The starting design was a nanobody of 120 residues, modelled against the nuclease-related domain protein of Collinsella intestinalis. Its CDR1 and CDR2 lay along an acidic, helical stretch of the target, while CDR3 reached across to neighbouring segments.

Target sequence: MSLYNIVRGHQPVSTFLSMVAHGESLDSGNAGEYLCAYAIEHSGLSPATHPYRNLVVPTGPRSKLETTEIDVVMLHPTGIYVIESKNYSGWVFGRADQRNWTVCLNRNTKERVPNPIRQNEGHIAALMRLLDLPRDAFVSLVVFSERCELKRVPDDTDDVLVLHRDRLVGRVRRLIGRRDARFDAAQVESIAHALDVLAEESSVEERRRHAERVKEEMPHQ

Starting nanobody, numbered sequentially along the chain: QVQLQESGGGLVQAGGSLRLSCAASGSLGRILSMGWYRQAPGKQRELVAAIRSLGSTYYANSVKGRFTISRDNAANTVYLQMNSLKPEDTAVYYCNVLILNDEDRIRNYWGQGTQVTVSS

Here is the predicted structure of the unmutated complex.
Amino acid sequence: MSLYNIVRGHQPVSTFLSMVAHGESLDSGNAGEYLCAYAIEHSGLSPATHPYRNLVVPTGPRSKLETTEIDVVMLHPTGIYVIESKNYSGWVFGRADQRNWTVCLNRNTKERVPNPIRQNEGHIAALMRLLDLPRDAFVSLVVFSERCELKRVPDDTDDVLVLHRDRLVGRVRRLIGRRDARFDAAQVESIAHALDVLAEESSVEERRRHAERVKEEMPHQ
Amino acid sequence: QVQLQESGGGLVQAGGSLRLSCAASGSLGRILSMGWYRQAPGKQRELVAAIRSLGSTYYANSVKGRFTISRDNAANTVYLQMNSLKPEDTAVYYCNVLILNDEDRIRNYWGQGTQVTVSS
């Protein structure tokens, strides 16, 4: 059973059962990032490591205690692929240079949302600083569920893509095939080591935040 | 400025043991990881073992069960106990310290290297 078939709706029940078996929340936000990571891991893209989910990274030396959360990171010899997962319904409109995009849920309901391309460039900027890597080492992927229609969104560039999740694996495979190796084996190992440390710290921070939420909601356990 | 003082290498017969140490000093910032890489002639440098700031450890598959990494936090010193050594373990071993500096950059610092030679 392939995730490609699940994402396209061919086998939706097994996707939900897989998430439950792995202890993942089924709310619409968490499901999207889980599905992206699952697709990357199980689709023969040959990433250097398992994909990293929910990385919490500092946002700069002047932003004390400020962090950002990166939905999915895939390390590959051709580059670092950074995914921002959005789970909107309705129609999506926006230009690359706008601060906010518009999501039209129906004729009478419109929401303004932060421009996800700009959001993901912020995530990449944090990684660029942390890892001391230039922007050309990174590929930005803004990935939407099939619940929405991308009515007017920016065209893809060589390093910034806006797409539905069912196209993710195919587009990444094409990018991998077109890009020269960016990192040799030693560089890949060094970057993986750094990302592994960041992932460990992110998971400890997530447990700490969860414990704080539990205390606030049920103080007399 | 980070200084790494390595010790503990040498020549040993197969099946023997060695213990490497690496003491870090200077402007250490926040240490994220301490450990060792090794490089045999004609091969690329590979990560052998690391102990991360939160206490978790990593071991290359080729050394699991034979090598043990540990850390003395007060002395900023990391140790690699290498047991059941094989000729394939022959390499220069480099201490590595991964530091998150005050500019939120991750930097690698490397020791000078310590030769480990395992004879048949």
């Amino acid at each position: 059973m392939s995730l490609y078939n699940i994402v396209r709706g061919h086998q939706p029940v097994s996707t939900f059962l897989s998430m439950v078996a792995h202890g993942e929340s089924l709310d619409s936000g968490n499901a999207g990032e889980y599905l992206c990571a699952y697709a990357i891991e199980h689709s023969g893209l040959s990433p250097a490591t398992h994909p990293y989910r929910n990385l919490v990274v500092p946002t700069g030396p002047r932003s004390k205690l400020e962090t950002t959360e990166i939905d999915v990171v895939m390390l590959h010899p051709t580059g670092i692929y950074v995914i921002e997962s959005k789970n909107y319904s309705g129609w999506v409109f926006g230009r690359a240079d706008q601060r906010n995009w518009t999501v039209c849920l129906n004729r009478n309901t419109k929401e303004r949302v932060p421009n996800p391309i700009r959001q993901n460039e912020g995530h990449i900027a944090a990684l660029m600083r942390l890892l001391d890597l230039p922007r050309d080492a990174f590929v930005s992927l803004v990935v939407f569920s099939e619940r929405c229609e991308l009515k007017r969104v920016p065209d893809d560039t060589d390093d910034v893509l806006v797409l539905h999740r069912d196209r993710l694996v195919g587009r990444v495979r094409r990018l991998i095939g077109r890009r020269d190796a960016r990192f040799d084996a030693a560089q890949v190992e060094s970057i993986a080591h750094a990302l592994d440390v960041l992932a460990e710290e992110s998971s400890v921070e997530e447990r700490r935040r969860h414990a704080e939420r539990v205390k606030e909601e049920m103080p007399h356990q | 400025q980070v200084q790494l003082q390595e010790s503990g290498g040498g020549l040993v017969q197969a099946g023997g043991s060695l213990r490497l140490s690496c003491a870090a000093s200077g402007s250490l910032g926040r240490i994220l990881s301490m450990g060792w890489y090794r490089q045999a002639p004609g091969k690329q440098r590979e990560l052998v073992a690391a102990i991360r700031s939160l206490g978790s450890t990593y071991y290359a598959n080729s050394v699991k069960g034979r090598f043990t990494i540990s850390r003395d936090n007060a002395a900023n010193t990391v140790y690699l106990q290498m047991n059941s050594l094989k000729p394939e373990d022959t390499a220069v071993y480099y201490c590595n310290v991964l530091i998150l500096n005050d500019e939120d950059r991750i930097r690698n610092y490397w020791g000078q290297g310590t030769q480990v030679t395992v004879s048949s």

Binder residues Arg30, Ser53 and Ser56 made polar contacts with the target's Glu200 and Glu201, and binder Leu32 and Arg52 rested on target Val197. In CDR3, Ile106 lay against the target's Leu130. All structures here were computed, and the effect of each substitution was inferred from a prediction of the interface, not measured. Each round was compared with the reference, meaning the best design so far, and substitutions always refer to the binder.

In round 1, L32R and S56Y made the binder's predicted binding far worse. Leu32 in CDR1 had covered the target's Val197, and Ser56 in CDR2 had hydrogen-bonded to its Glu200. The variant had no reliable pose. Either a charge beside a nonpolar residue or a bulky ring in a small site could have been responsible.

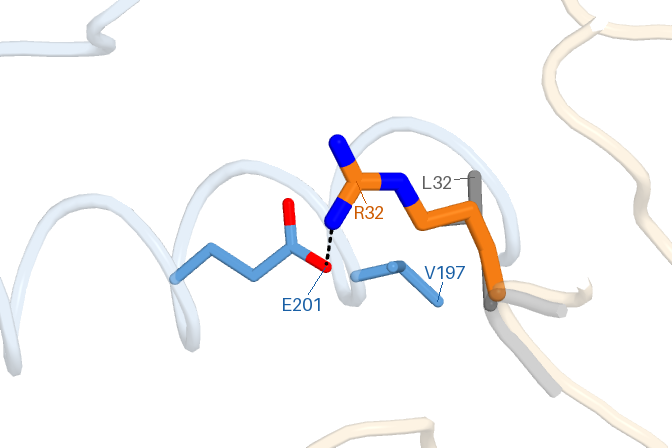
L32R is shown near target Val197 and Glu201, with the old side chain gray, the new one orange and target residues blue. Each close-up shows one of several predicted models, with close polar atoms joined by dashes; a bond that most other predictions lack is treated as absent in the text.

Round 2 examined D102M and N108T, both in CDR3. Predicted binding was greatly diminished, and the binder could not be placed with confidence. Asp102 had no steady partner, whereas Asn108 had hydrogen-bonded to the target's Ser190. The shorter threonine may not have reached it, though the two changes were not separated.

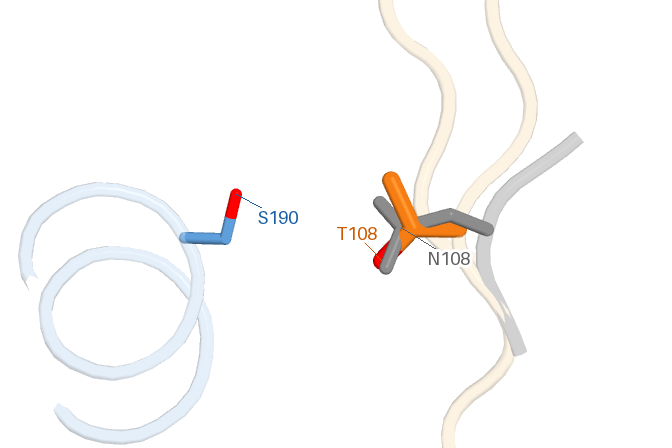
N108T is shown with target Ser190.

With R105F in round 3, predicted binding weakened sharply. This CDR3 arginine had leaned on the target's Arg129 and formed a salt bridge with its Asp132. Phenylalanine could not supply that bridge, but with no dependable pose the cause remained uncertain.

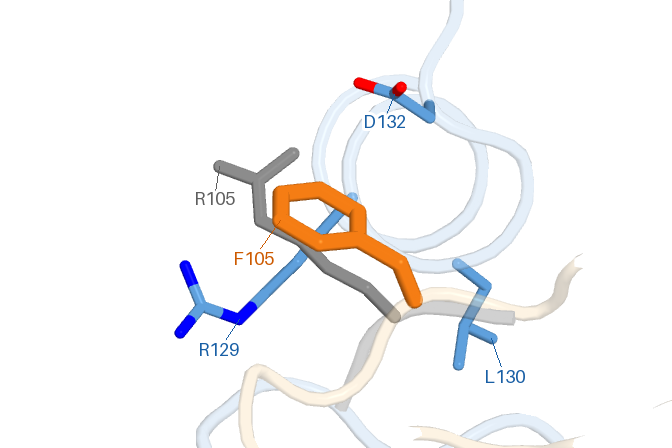
R105F is shown with target Arg129, Leu130 and Asp132.

In round 4, S53R made the design bind better in the prediction. In CDR2, the serine's hydrogen bond to target Glu201 became a salt bridge, and the binder's Arg52 gained another to target Glu200. Some packing by binder Leu54 and Ile106 was lost, but a long, positive side chain appeared to suit this acidic surface. The variant became the reference.

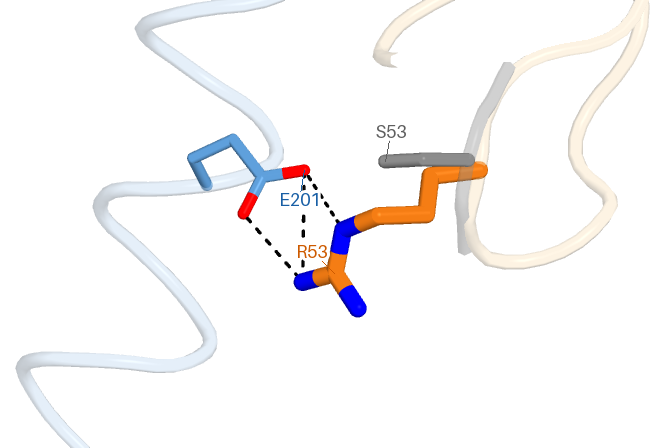
S53R is shown with target Glu201.

Round 5 examined R30W. Computed binding was much reduced. Arg30 in CDR1 had also formed a salt bridge with target Glu201, whereas tryptophan only grazed target Arg62. The ring apparently offered little in exchange for the charge pair.

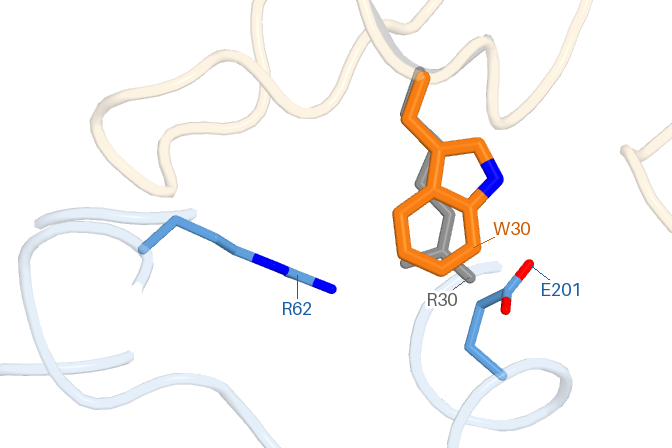
R30W is shown with target Arg62 and Glu201.

With G29S in round 6, predicted binding held about steady. Neither glycine nor serine made a consistent target contact from this CDR1 position, and the reference was kept.

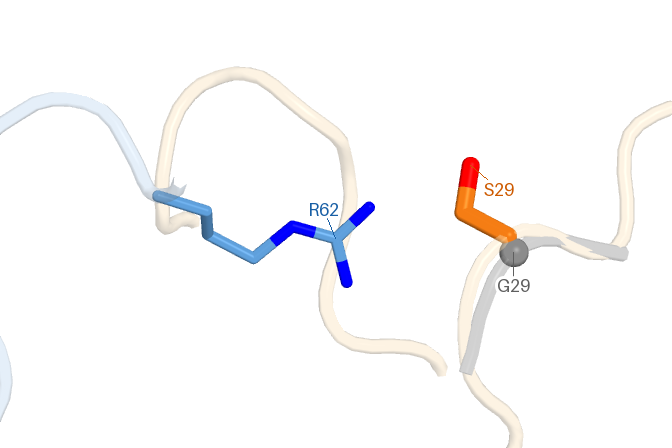
G29S is shown with target Arg62.

In round 7, Y58W made modelled binding worse. The CDR2 tyrosine had no steady partner, and tryptophan only brushed the target's Glu189. The binder's Arg52 and Leu98 actually gained contacts, so the contacts did not explain the decline.

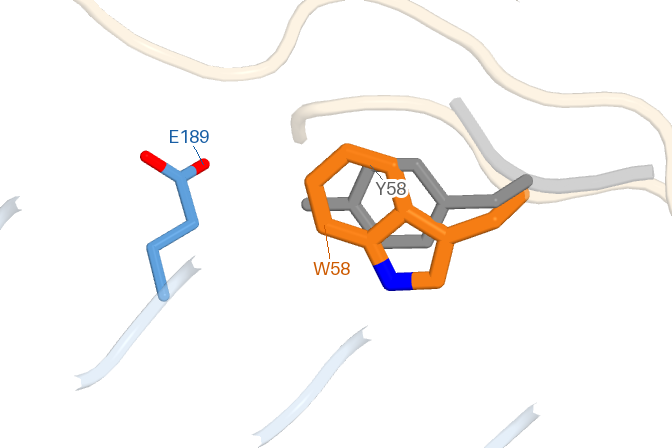
Y58W is shown with target Glu189.

Round 8 examined L98E and L100F in CDR3. Expected binding fell steeply, and no trustworthy pose emerged. Leu98 had packed against the target's His193, while Leu100 had only skimmed its Leu130. Burying a carboxylate in place of leucine is often costly, but the phenylalanine may also have contributed.

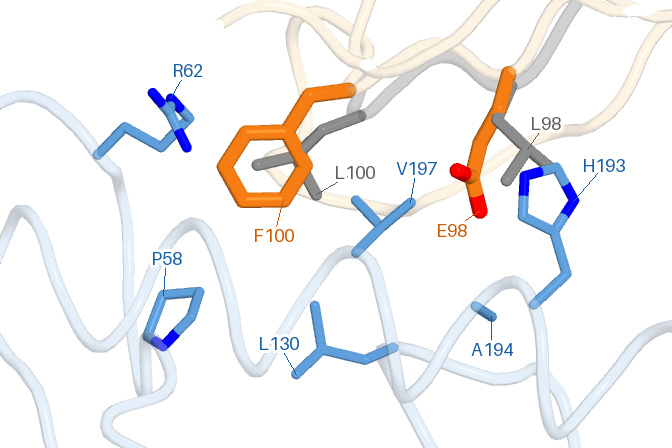
L98E and L100F, laid onto the earlier pose, are shown with target Pro58, Leu130, His193 and Val197.

With S56G and L100F in round 9, predicted binding weakened greatly. Glycine gave up the serine's hydrogen bond to target Glu200, while Phe100 settled against target Pro58. The binder also lost the backbone hydrogen bond from Leu47 to target Glu189 and the salt bridge from Arg105 to target Asp132. L100F was never tried alone, so its share remained unknown.

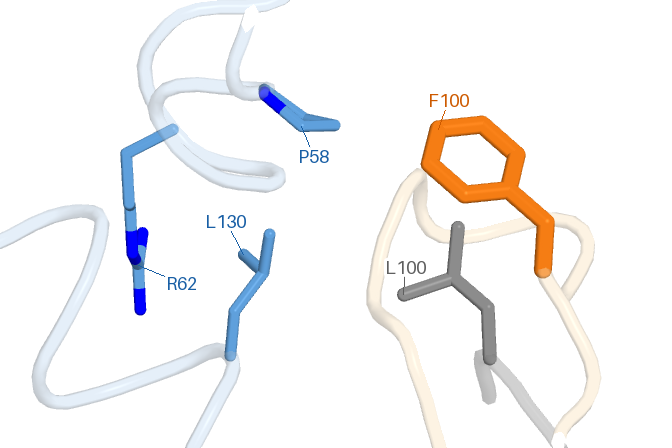
L100F is shown with target Pro58, Arg62 and Leu130.

In round 10, S33V and I106M made the binder far worse in predicted binding, leaving its placement unresolved. Ser33 in CDR1 had hydrogen-bonded to target His193, which valine's side chain cannot do. Ile106 had packed against target Leu130 and Leu198, with a backbone hydrogen bond to the former. Methionine kept the nonpolar character but changed the shape, so either substitution might have mattered.

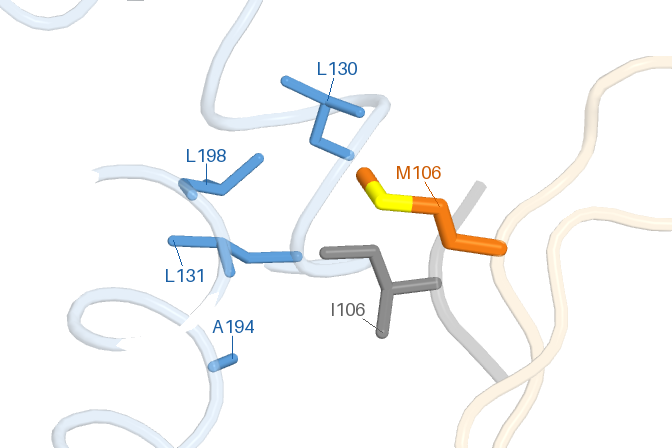
I106M, laid onto the earlier pose, is shown with target Leu130, Leu131, Ala194 and Leu198.

Round 11 examined R52I. Modelled binding was severely diminished, with no convincing pose. This CDR2 arginine had laid its side chain across target Val197 while pairing its charge with target Glu200. Isoleucine is hydrophobic but short and neutral, and probably could not fill both roles.

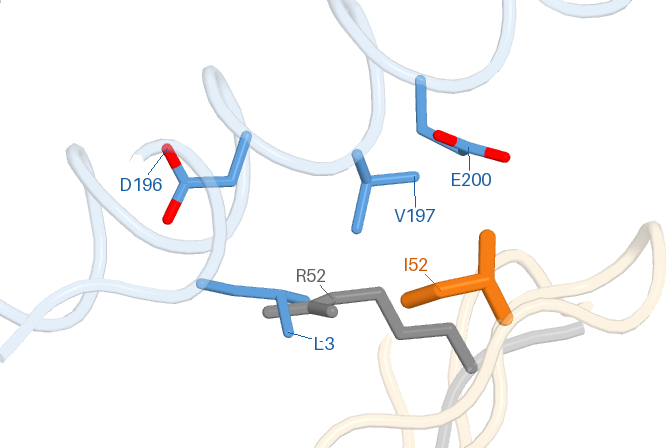
R52I is shown with target Asp196, Val197 and Glu200.

With G29S and D104H in round 12, predicted binding improved. Ser29 again had no steady partner. In CDR3, Asp104 had rested on target Pro58 and Arg129, whereas histidine lay against Pro58 and Gly60 and hydrogen-bonded to the Gly60 backbone. Since G29S alone had changed little, the histidine probably supplied the gain, its ring offering both a flat surface and polar nitrogens. Both substitutions entered the reference.

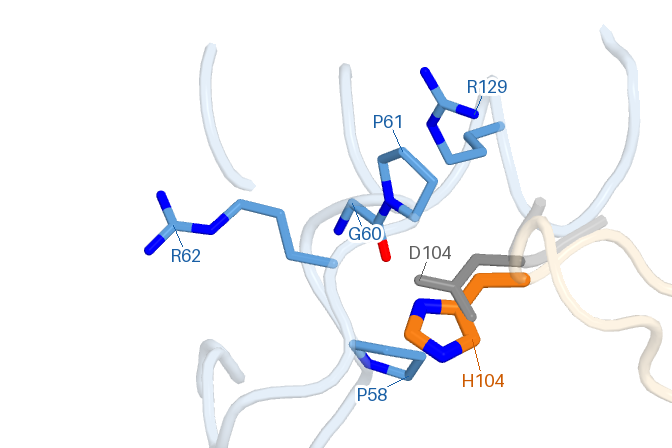
D104H is shown with target Pro58, Gly60, Pro61 and Arg129.

In round 13, R30Y and N96Q made computed binding worse. Tyrosine kept only a faint contact with target Glu201 in place of the salt bridge, while CDR3 position 96 just grazed target His193 both before and after. Read alongside R30W, this pointed to the lost charge, although N96Q could not be excluded.

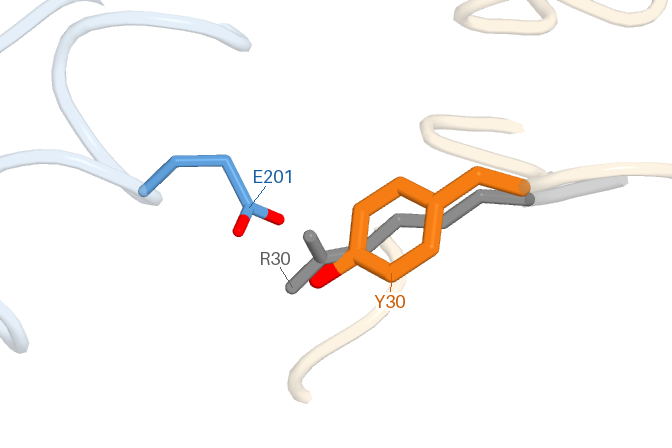
R30Y is shown with target Glu201.

Round 14 examined R53Y. Predicted binding dropped markedly. The salt bridge to target Glu201 gave way to a glancing contact, and gains by binder Arg52, Leu54 and Leu98 did not compensate. Serine and arginine had each made a polar bond here, suggesting that engaging the glutamate mattered more than bulk.

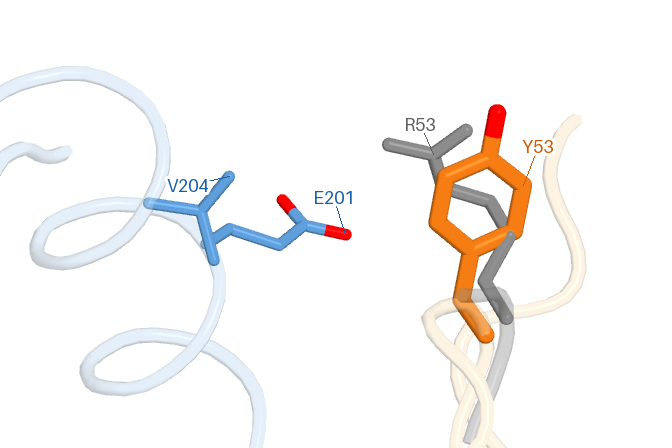
R53Y is shown with target Glu201 and Val204.

With S56L and I106E in round 15, expected binding weakened drastically, and the pose became uncertain. Leucine removed the hydroxyl that had bonded to target Glu200, and glutamate put a charge where isoleucine had met target Leu130 and Leu198. Both were plausible mismatches, and neither was isolated.

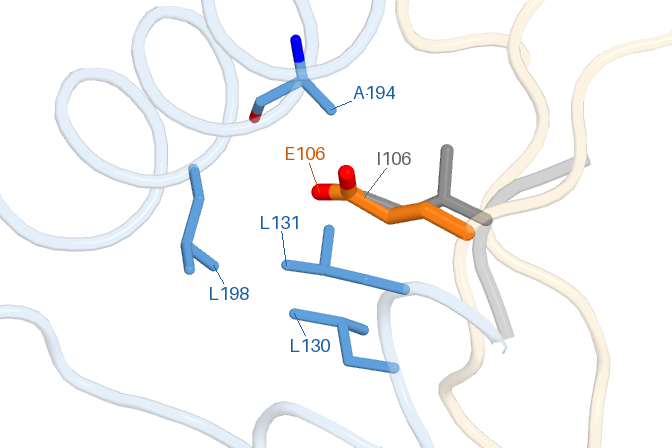
I106E is shown with target Leu130, Leu131, Ala194 and Leu198.

In round 16, R105E made the design bind better in the prediction. Arginine had paired with target Asp132 but also sat near the like charge of target Arg129. The pose shifted, and glutamate lay against target Pro61. Binder Tyr37 and Arg52 gained hydrogen bonds to target Ser190 and His193 respectively, while binder Leu47, Leu98 and His104 each gave up a contact. Relief of repulsion was an incomplete explanation, since R105F had also removed the positive charge, albeit in an earlier design. The gain may instead have come from the new seating, and the variant became the reference.

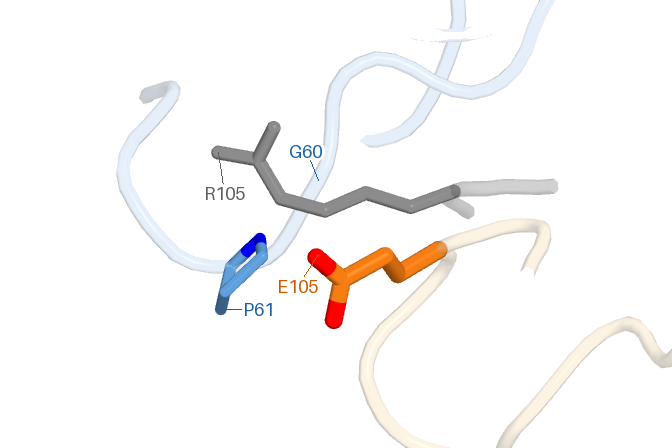
R105E is shown with target Gly60 and Pro61, the old binder laid onto the new pose.

This design, carrying G29S, S53R, D104H and R105E, was the best overall. Its interface was modelled with confidence, and its predicted binding was far better than that of the start.

Final nanobody: QVQLQESGGGLVQAGGSLRLSCAASGSLSRILSMGWYRQAPGKQRELVAAIRRLGSTYYANSVKGRFTISRDNAANTVYLQMNSLKPEDTAVYYCNVLILNDEHEIRNYWGQGTQVTVSS

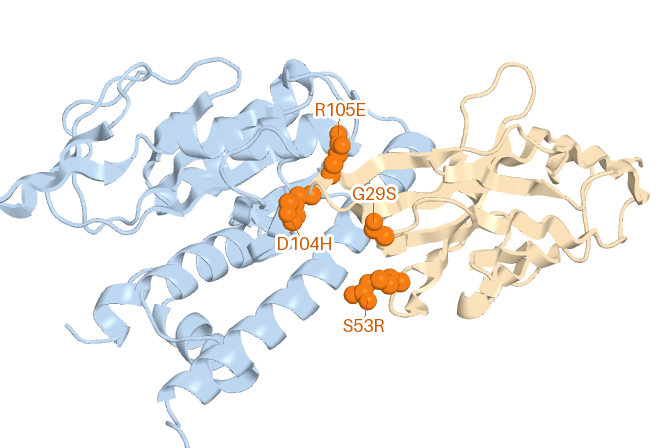
The final complex is shown with the target pale blue, the binder pale orange and the changed side chains as orange spheres.

For this target, the predictions favored arginines at binder positions 30, 52 and 53, facing the target's acidic Asp196, Glu200 and Glu201. Aromatic replacements at 30 and 53, and isoleucine at 52, were disfavored. In CDR3 they favored histidine at 104 and glutamate at 105, against the target loop holding Gly60 and Pro61, but not phenylalanine at 105. Tyrosine was preferred to tryptophan at 58 and ended up hydrogen-bonded to target Glu189, while position 29 accepted glycine or serine.

More tentatively, because these positions were only changed in pairs, the predictions favored serines at binder 33 and 56 to bond with target His193 and Glu200. They likewise favored keeping aliphatic side chains at 32, 98, 100 and 106 against the target's Val197, Pro58 and Leu130, and keeping charge out of those nonpolar contacts.